Reshaping a minibinder for a DUF192 protein

The starting design is a 76-residue helical minibinder that lays its fourth helix against a strand and the neighbouring loops of its target, a DUF192 domain-containing protein from Myxococcia. All structures and binding outcomes here are computed, not measured.

Target sequence: MRRALTLPVLCLAVWIPSCADGEVATRGRLLDREGDVQLELAITIADTEHTRQEGLRLHGPLGDGEALLLVFPNEGTVCITNAGVPFPIDVVFVSSSGLVAAVEPHIPADAPGPFCHPHTAMALELPWDTLRPLNYWKLELF

Starting design: SEAELRAEARRILARAVREHPEEVADALGPEALEALDDPDDEDADAQVNIAVSWIVRGLKENGGRISLERALDALR

In silico complex, binder last:
């Protein structure tokens, strides 16, 4: 079965023309309080109700430097779950202005949560044990 | 529960502020110290909320207890 989000790649920001059937992709980075880059990321965007709800169950495992960004229509209390996902993850909760509002390091595989935080418009899902303490202030996308 | 762990982590952080204020201020910024004067305000400061999550991870990985030294390490 073909998923609309798995088709090329027009949405890879740099060089692939076929976005109409593909996943939306972008690049991003997490900056610390001093503005120094702490992580460089290849980001798949999940900005529909279906892609947000399926999350990593649909996308599959994340490799080093990869992330899934859940984008919500409005800032508020955002809850995420790792239920049905057979690998552990880290999550960063981000406000509409790009500021880090919360983190959830070391969410276990299949953990039902929910893990909820206010002041959030985006949830950045990362490979387990990617985050380091207090190094992340802001998410930038380009 | 997650809420109970976060409440315990906030208490540990408040103790860290009392016993090691400069170290906590260096990690979280001086505004966070003011936010911790109101331990019941769950929305006061993003850096406090982040620090709480790191202490909660420490609690989960250590059977529900964490030394103050380990909690301070989670802020670095």
């Amino acid at each position: 079965m073909r998923r609309a989000l798995t088709l090329p790649v027009l949405c890879l920001a740099v060089w692939i023309p076929s976005c109409a059937d593909g996943e939306v992709a972008t690049r991003g980075r997490l900056l610390d309080r001093e503005g120094d880059v702490q992580l460089e990321l290849a980001i798949t965007i999940a900005d529909t109700e279906h892609t947000r709800q399926e999350g990593l169950r649909l996308h599959g495992p994340l490799g080093d430097g990869e992330a899934l960004l859940l984008v919500f229509p409005n800032e508020g209390t955002v809850c995420i779950t790792n239920a049905g996902v057979p690998f552990p993850i880290d999550v960063v909760f981000v406000s509409s202005s790009g500021l880090v509002a919360a983190v959830e390091p070391h969410i276990p595989a299949d953990a039902p949560g929910p893990f909820c935080h206010p002041h959030t418009a985006m949830a950045l899902e990362l490979p387990w044990d990617t985050l380091r303490p207090l190094n992340y202030w802001k998410l930038e996308l380009f | 529960s997650e809420a109970e762990l976060r409440a315990e982590a906030r208490r540990i952080l408040a103790r860290a502020v009392r016993e090691h204020p400069e170290e906590v201020a260096d990690a979280l910024g001086p505004e966070a110290l003011e936010a911790l004067d109101d331990p019941d305000d769950e929305d006061a400061d993003a850096q406090v909320n982040i620090a709480v999550s790191w202490i909660v991870r420490g609690l989960k990985e250590n059977g529900g207890r964490i030394s103050l030294e380990r909690a301070l390490d989670a802020l670095r």

Along helix 4, the binder's N49 and S53 hydrogen-bond to the target's backbone at A101 and V103. The binder's I50 and W54 cover mostly hydrophobic surface nearby, and its R57 rests on target P105 and H106. Each trial starts from the best design so far and is compared with it.

What happens with R6S in helix 1 and S53W in helix 4? Prediction: the modelled interaction gets much weaker, and no reliable pose emerges. R6 only grazes target E104 and H117, whereas S53 sits against target V103. Tryptophan may be too bulky there, though this trial cannot separate the two substitutions.

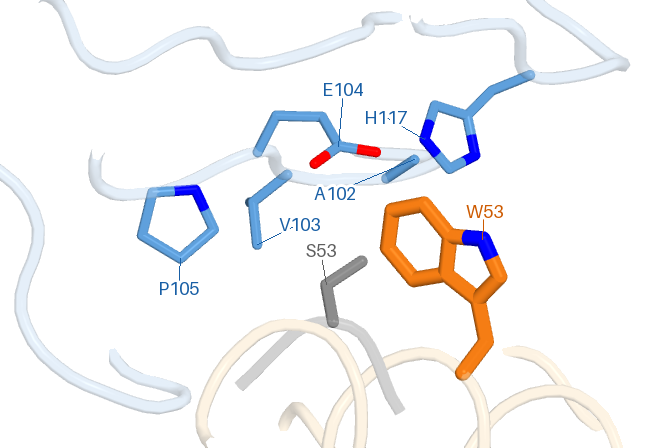
S53W overlaid on the earlier pose near target V103 and P105, with the old side chain gray, the new one orange and target residues blue. Dashes in these pictures mark polar contacts in a single prediction; the text goes by what most predictions agree on, which may be fewer bonds.

How about Q47V and W54Y, both in helix 4? Prediction: this is a much poorer predicted binder. Valine keeps the contact with target W137. Tyrosine retains target V103, P105, L131 and P133 but loses R132, and the binder's N49 loses its hydrogen bond to target H117. A smaller ring may seat the helix less well, but Q47V could also contribute.

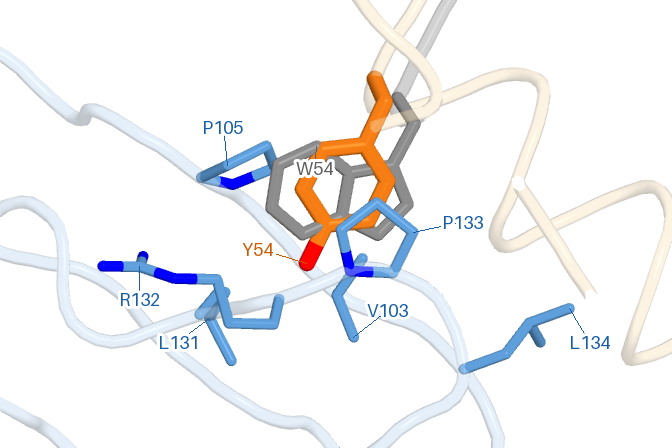
W54Y among target V103, P105, L131, R132 and P133.

What does R57L do, further along helix 4? Prediction: the modelled interaction gets stronger, and R57L is carried forward. Leucine touches the same target residues as arginine, P105 and H106, although the binder's E61 loses its hydrogen bond to H106. A compact, uncharged side chain probably suits those two rings better.

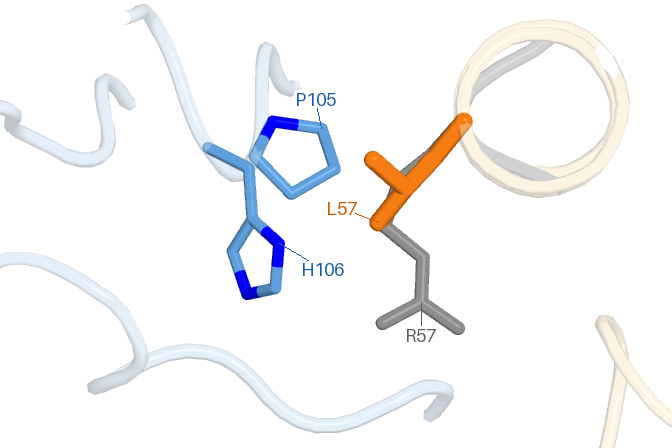
R57L beside target P105 and H106.

Does E2D in helix 1 make a difference? Prediction: the design becomes a far poorer predicted binder, with no dependable placement. E2 lies against target F115, close to the like charge of target E104. Aspartate keeps that charge while shortening the chain, so it may give up packing without relieving the repulsion.

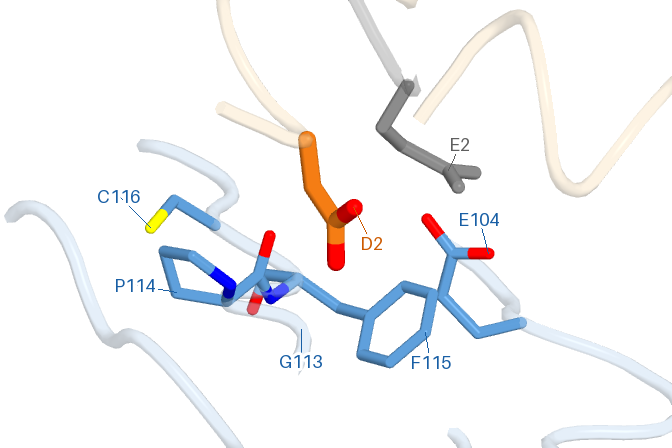
E2D overlaid on the earlier pose near target E104 and F115.

What if helix 4 takes A46S and L57K? Prediction: the modelled interaction is much weaker. Serine still meets target A101, and lysine still meets target P105 and H106, so the contacts alone do not explain it. Both substitutions put polar groups where nonpolar ones were packed, which may be costly.

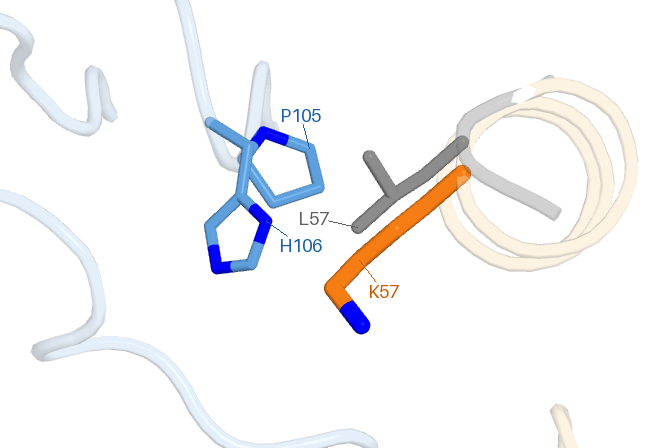
L57K beside target P105 and H106.

How does S53F fare? Prediction: it makes a much poorer predicted binder whose position is uncertain. Phenylalanine lacks the hydroxyl that serine offers to the backbone of target V103, and it needs far more room. Together with the trial containing S53W, this suggests that the helix lies too close to the strand for a large ring.

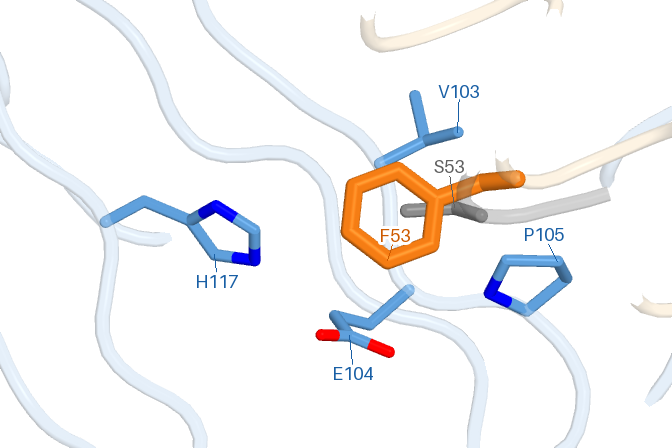
S53F near target V103, E104, P105 and H117.

What about N49R, one turn earlier in that helix? Prediction: the modelled interaction weakens sharply, leaving no trustworthy pose. Asparagine hydrogen-bonds to both the backbone of target A101 and target H117. In this sequence, the longer, positively charged arginine apparently cannot make up for that arrangement.

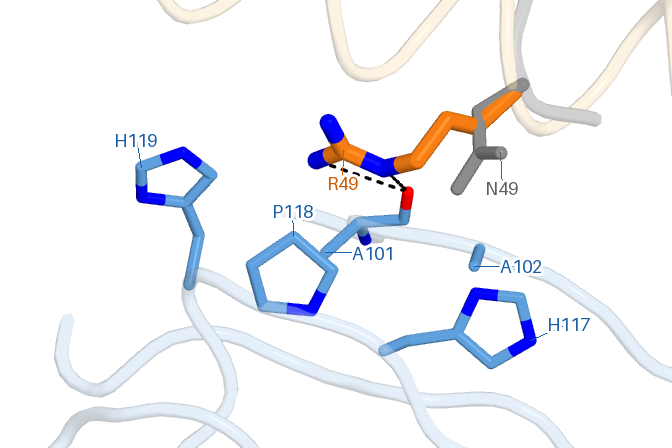
N49R near target A101, H117 and P118.

What follows from Q47P, early in helix 4? Prediction: the modelled interaction is about the same, and Q47 stays. In the best design so far, glutamine lies against target N135 and hydrogen-bonds to the backbone of target Y136. Proline merely brushes target L134 and W137, suggesting that glutamine's contacts are dispensable. Helices also tend to accept proline best near their start.

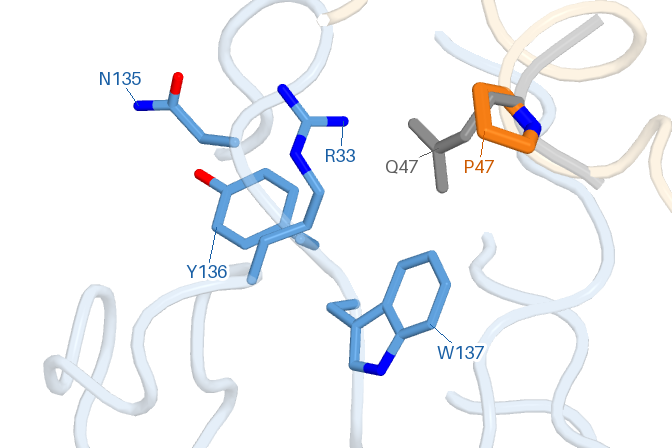
Q47P near target N135, Y136 and W137.

How does the interface respond to W54R? Prediction: the result is a far poorer predicted binder that cannot be placed with confidence. Tryptophan spans target V103, P105, L131, R132 and P133. Arginine replaces its broad ring with a flexible, charged chain, probably a poor match for a largely nonpolar patch that already borders a positive charge.

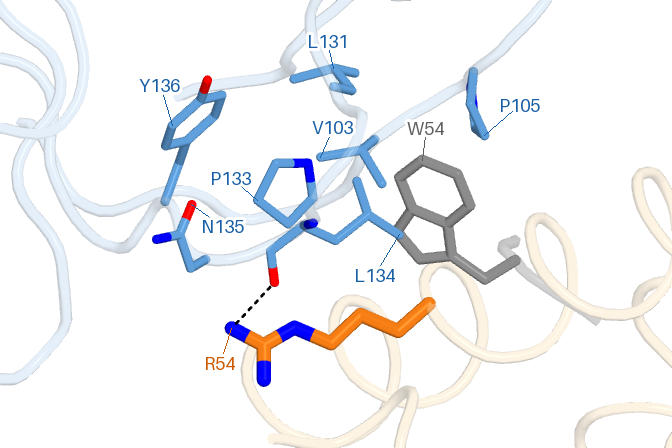
W54R among target V103, P105, L131 and P133.

What does an aromatic ring do in L57F? Prediction: the modelled interaction gets much weaker. Phenylalanine still contacts target P105 and H106, and the binder's I50 even gains a contact with target V100. The contacts offer no clear cause, but shape seems to matter here as well as hydrophobicity.

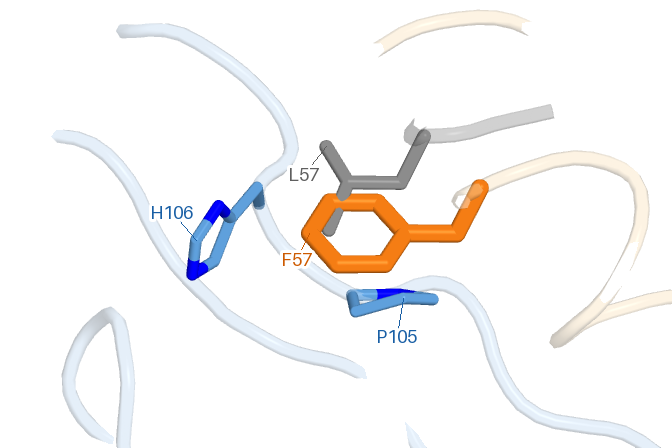
L57F beside target P105 and H106.

And L75K, near the end of helix 5? Prediction: this is a much poorer predicted binder. Both side chains only skim target P133. Elsewhere, the binder's D43 gains a salt bridge to target R33, while its Q47 loses the hydrogen bond to target Y136. The effect may be indirect, perhaps through leucine's support of the binder's own fold.

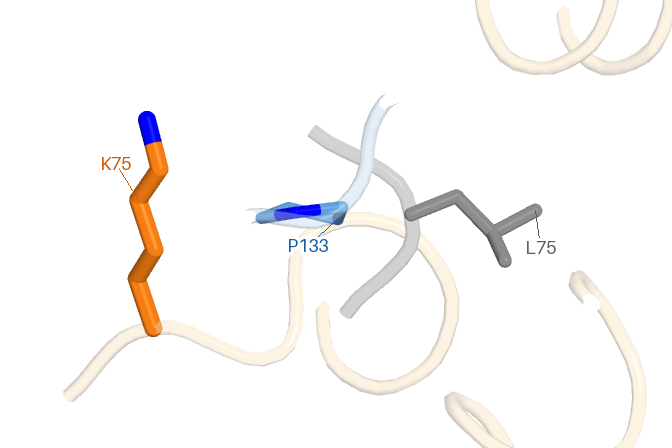
L75K near target P133, with the old binder overlaid on the new pose.

What comes of pairing L28A in helix 2 with W54V? Prediction: the modelled interaction is far weaker, with no convincing pose. L28 has only glancing contact with target R33 and N135, while W54 covers a broad patch. Losing the large ring is the likelier cause, though both side chains shrink at once.

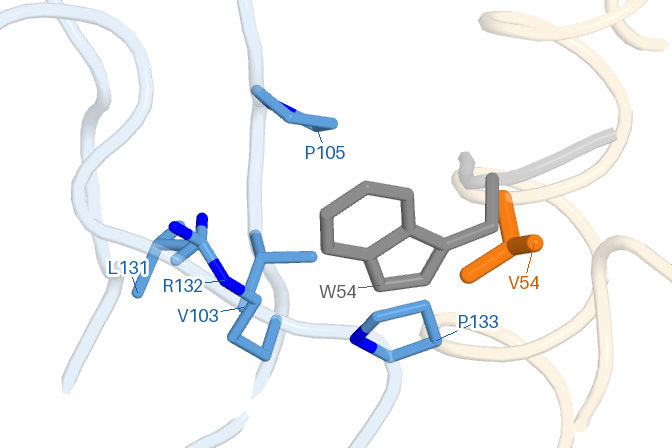
W54V overlaid on the earlier pose near target V103, P105, L131 and P133.

What happens when E2Y accompanies N49R? Prediction: the pair makes a better predicted binder, and both are carried forward. Tyrosine replaces the charge repulsion at target E104 with a hydrogen bond and lies against both E104 and F115. Arginine keeps the bond to the backbone of target A101, trading the one to H117 for contact with P118. Since N49R alone is much poorer in the predictions, E2Y makes the difference when arginine is present. Whether arginine adds anything is unknown, because E2Y is not tried alone.

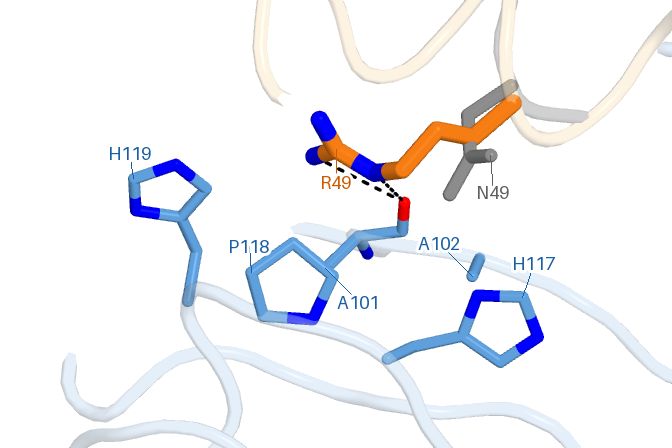
N49R beside target A101, H117 and P118.

What is the effect of A27F in helix 2? Prediction: the modelled interaction gets stronger, and F27 is kept. Alanine hardly reaches target R33. Phenylalanine settles against target L134 and N135, and its backbone hydrogen-bonds to target R33 and N135. The binder's L28 loses a bond to R33 and its W54 loses contact with V103, but the added coverage of the target loop plausibly outweighs both.

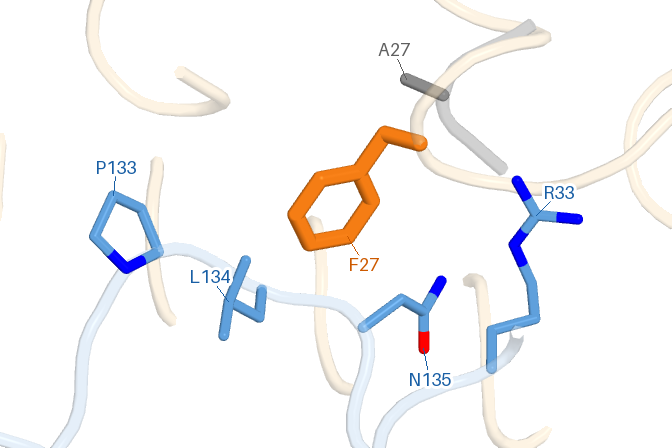
A27F near target R33, L134 and N135.

Does reversing a charge in helix 5 with R70E matter? Prediction: the modelled interaction is essentially unchanged, so R70 remains. Neither side chain has lasting contact with the target. The binder's F27 loses its backbone hydrogen bonds and exchanges target N135 for P133, while its Q47 bonds to the backbone of target Y136. These shifts may cancel out.

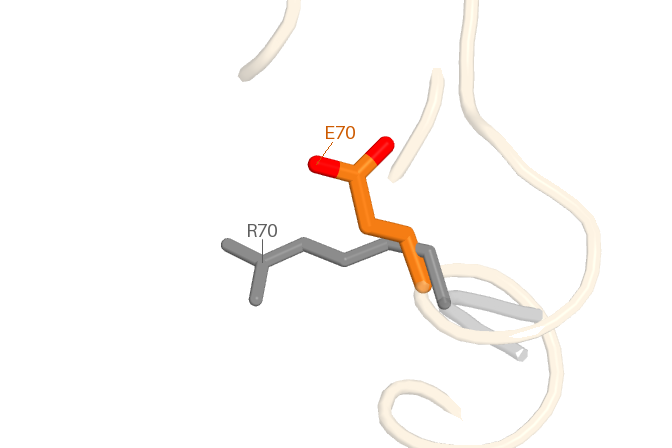
R70E, with no target residue close enough to draw.

How do D37I, in a binder loop, and Q47P fare together? Prediction: this is a comparable predicted binder, and neither substitution is kept. Position 37 makes no consistent target contact either way. Proline gives up glutamine's contacts with target N135, while the binder's D43 gains a hydrogen bond to target H119. Position 47 again looks tolerant.

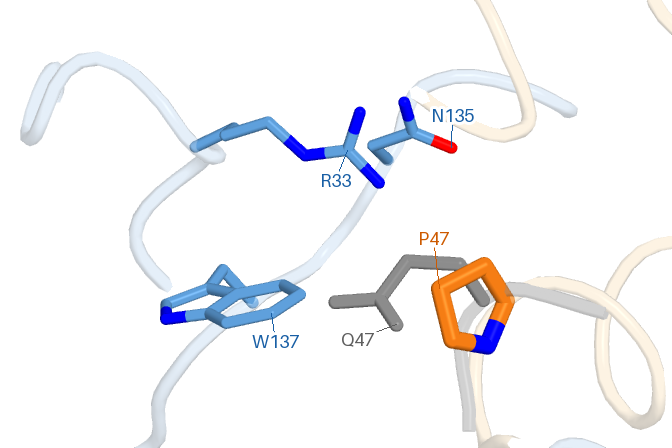
Q47P near target R33, N135 and W137.

What about A46L in helix 4 with L75T in helix 5? Prediction: the modelled interaction gets much weaker, and the pose is unresolved. Alanine fits against target A101, where leucine might crowd the strand. L75 scarcely meets target P133, but replacing it could disturb the binder's fold. Either substitution could be responsible.

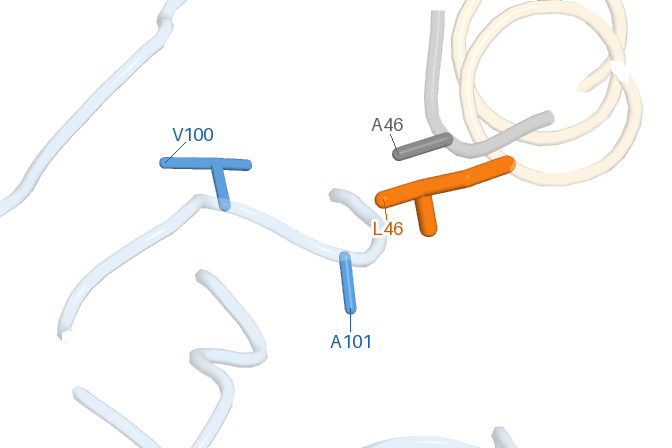
A46L beside target V100 and A101.

What do F27L and the loop substitution E42A do together? Prediction: they give a much poorer predicted binder, and the pose shifts. Leucine loses phenylalanine's contacts with target R33, L134 and N135 and only grazes P133. Alanine loses E42's packing against target P118 and its backbone hydrogen bond to H119. Two parts of the interface loosen at once, so their shares are unclear.

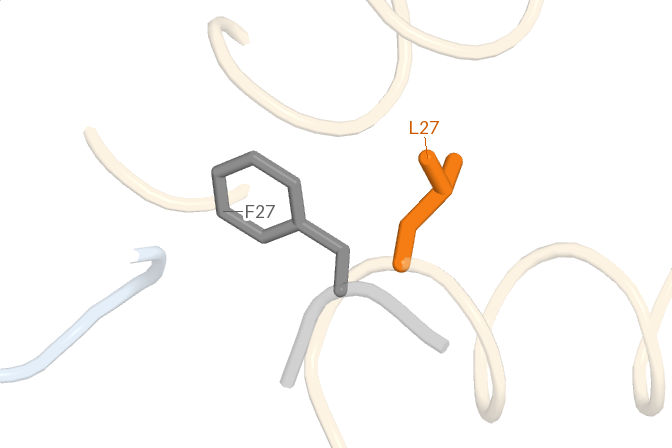
F27L, with the old binder overlaid on the new pose and no target residue close enough to draw.

The best design overall carries E2Y, A27F, N49R and R57L. It is a far better predicted binder than the starting design, with a confidently modelled interface.

Final design: SYAELRAEARRILARAVREHPEEVADFLGPEALEALDDPDDEDADAQVRIAVSWIVLGLKENGGRISLERALDALR

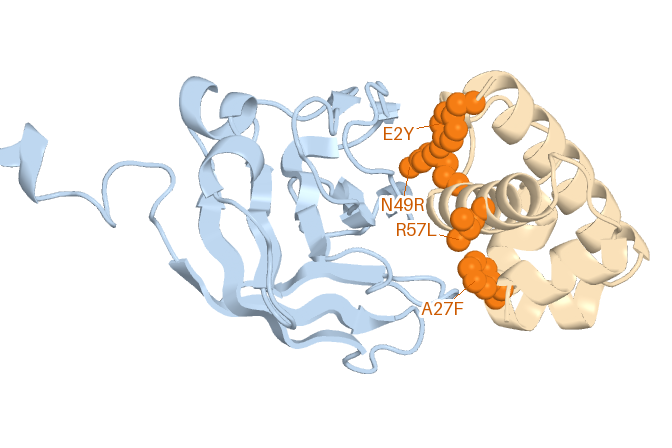
The final complex, with the target pale blue, the binder pale orange and the substituted side chains as orange spheres.

For this target, the predictions favor a helix held close to the strand from A101 to E104. On the binder, that means a small A46, a hydrophobic I50, and a small hydrogen-bonding S53 facing the backbone of target V103. Position 49 bonds to the backbone of target A101, with arginine favored only alongside Y2 in these trials. The broad ring of W54 covers target P105 and L131 to P133, while leucine is the preferred side chain tried at 57, against target P105 and H106.

Around that core, the predictions favor two aromatic binder residues: Y2, which offers a hydroxyl to target E104 and a ring to F115, and F27, against target L134 and N135. Binder positions 37, 47 and 70 appear more forgiving. The predictions argue against large rings at 53, phenylalanine at 57, aspartate at 2, and replacing W54 or L75, even though L75 hardly reaches the target.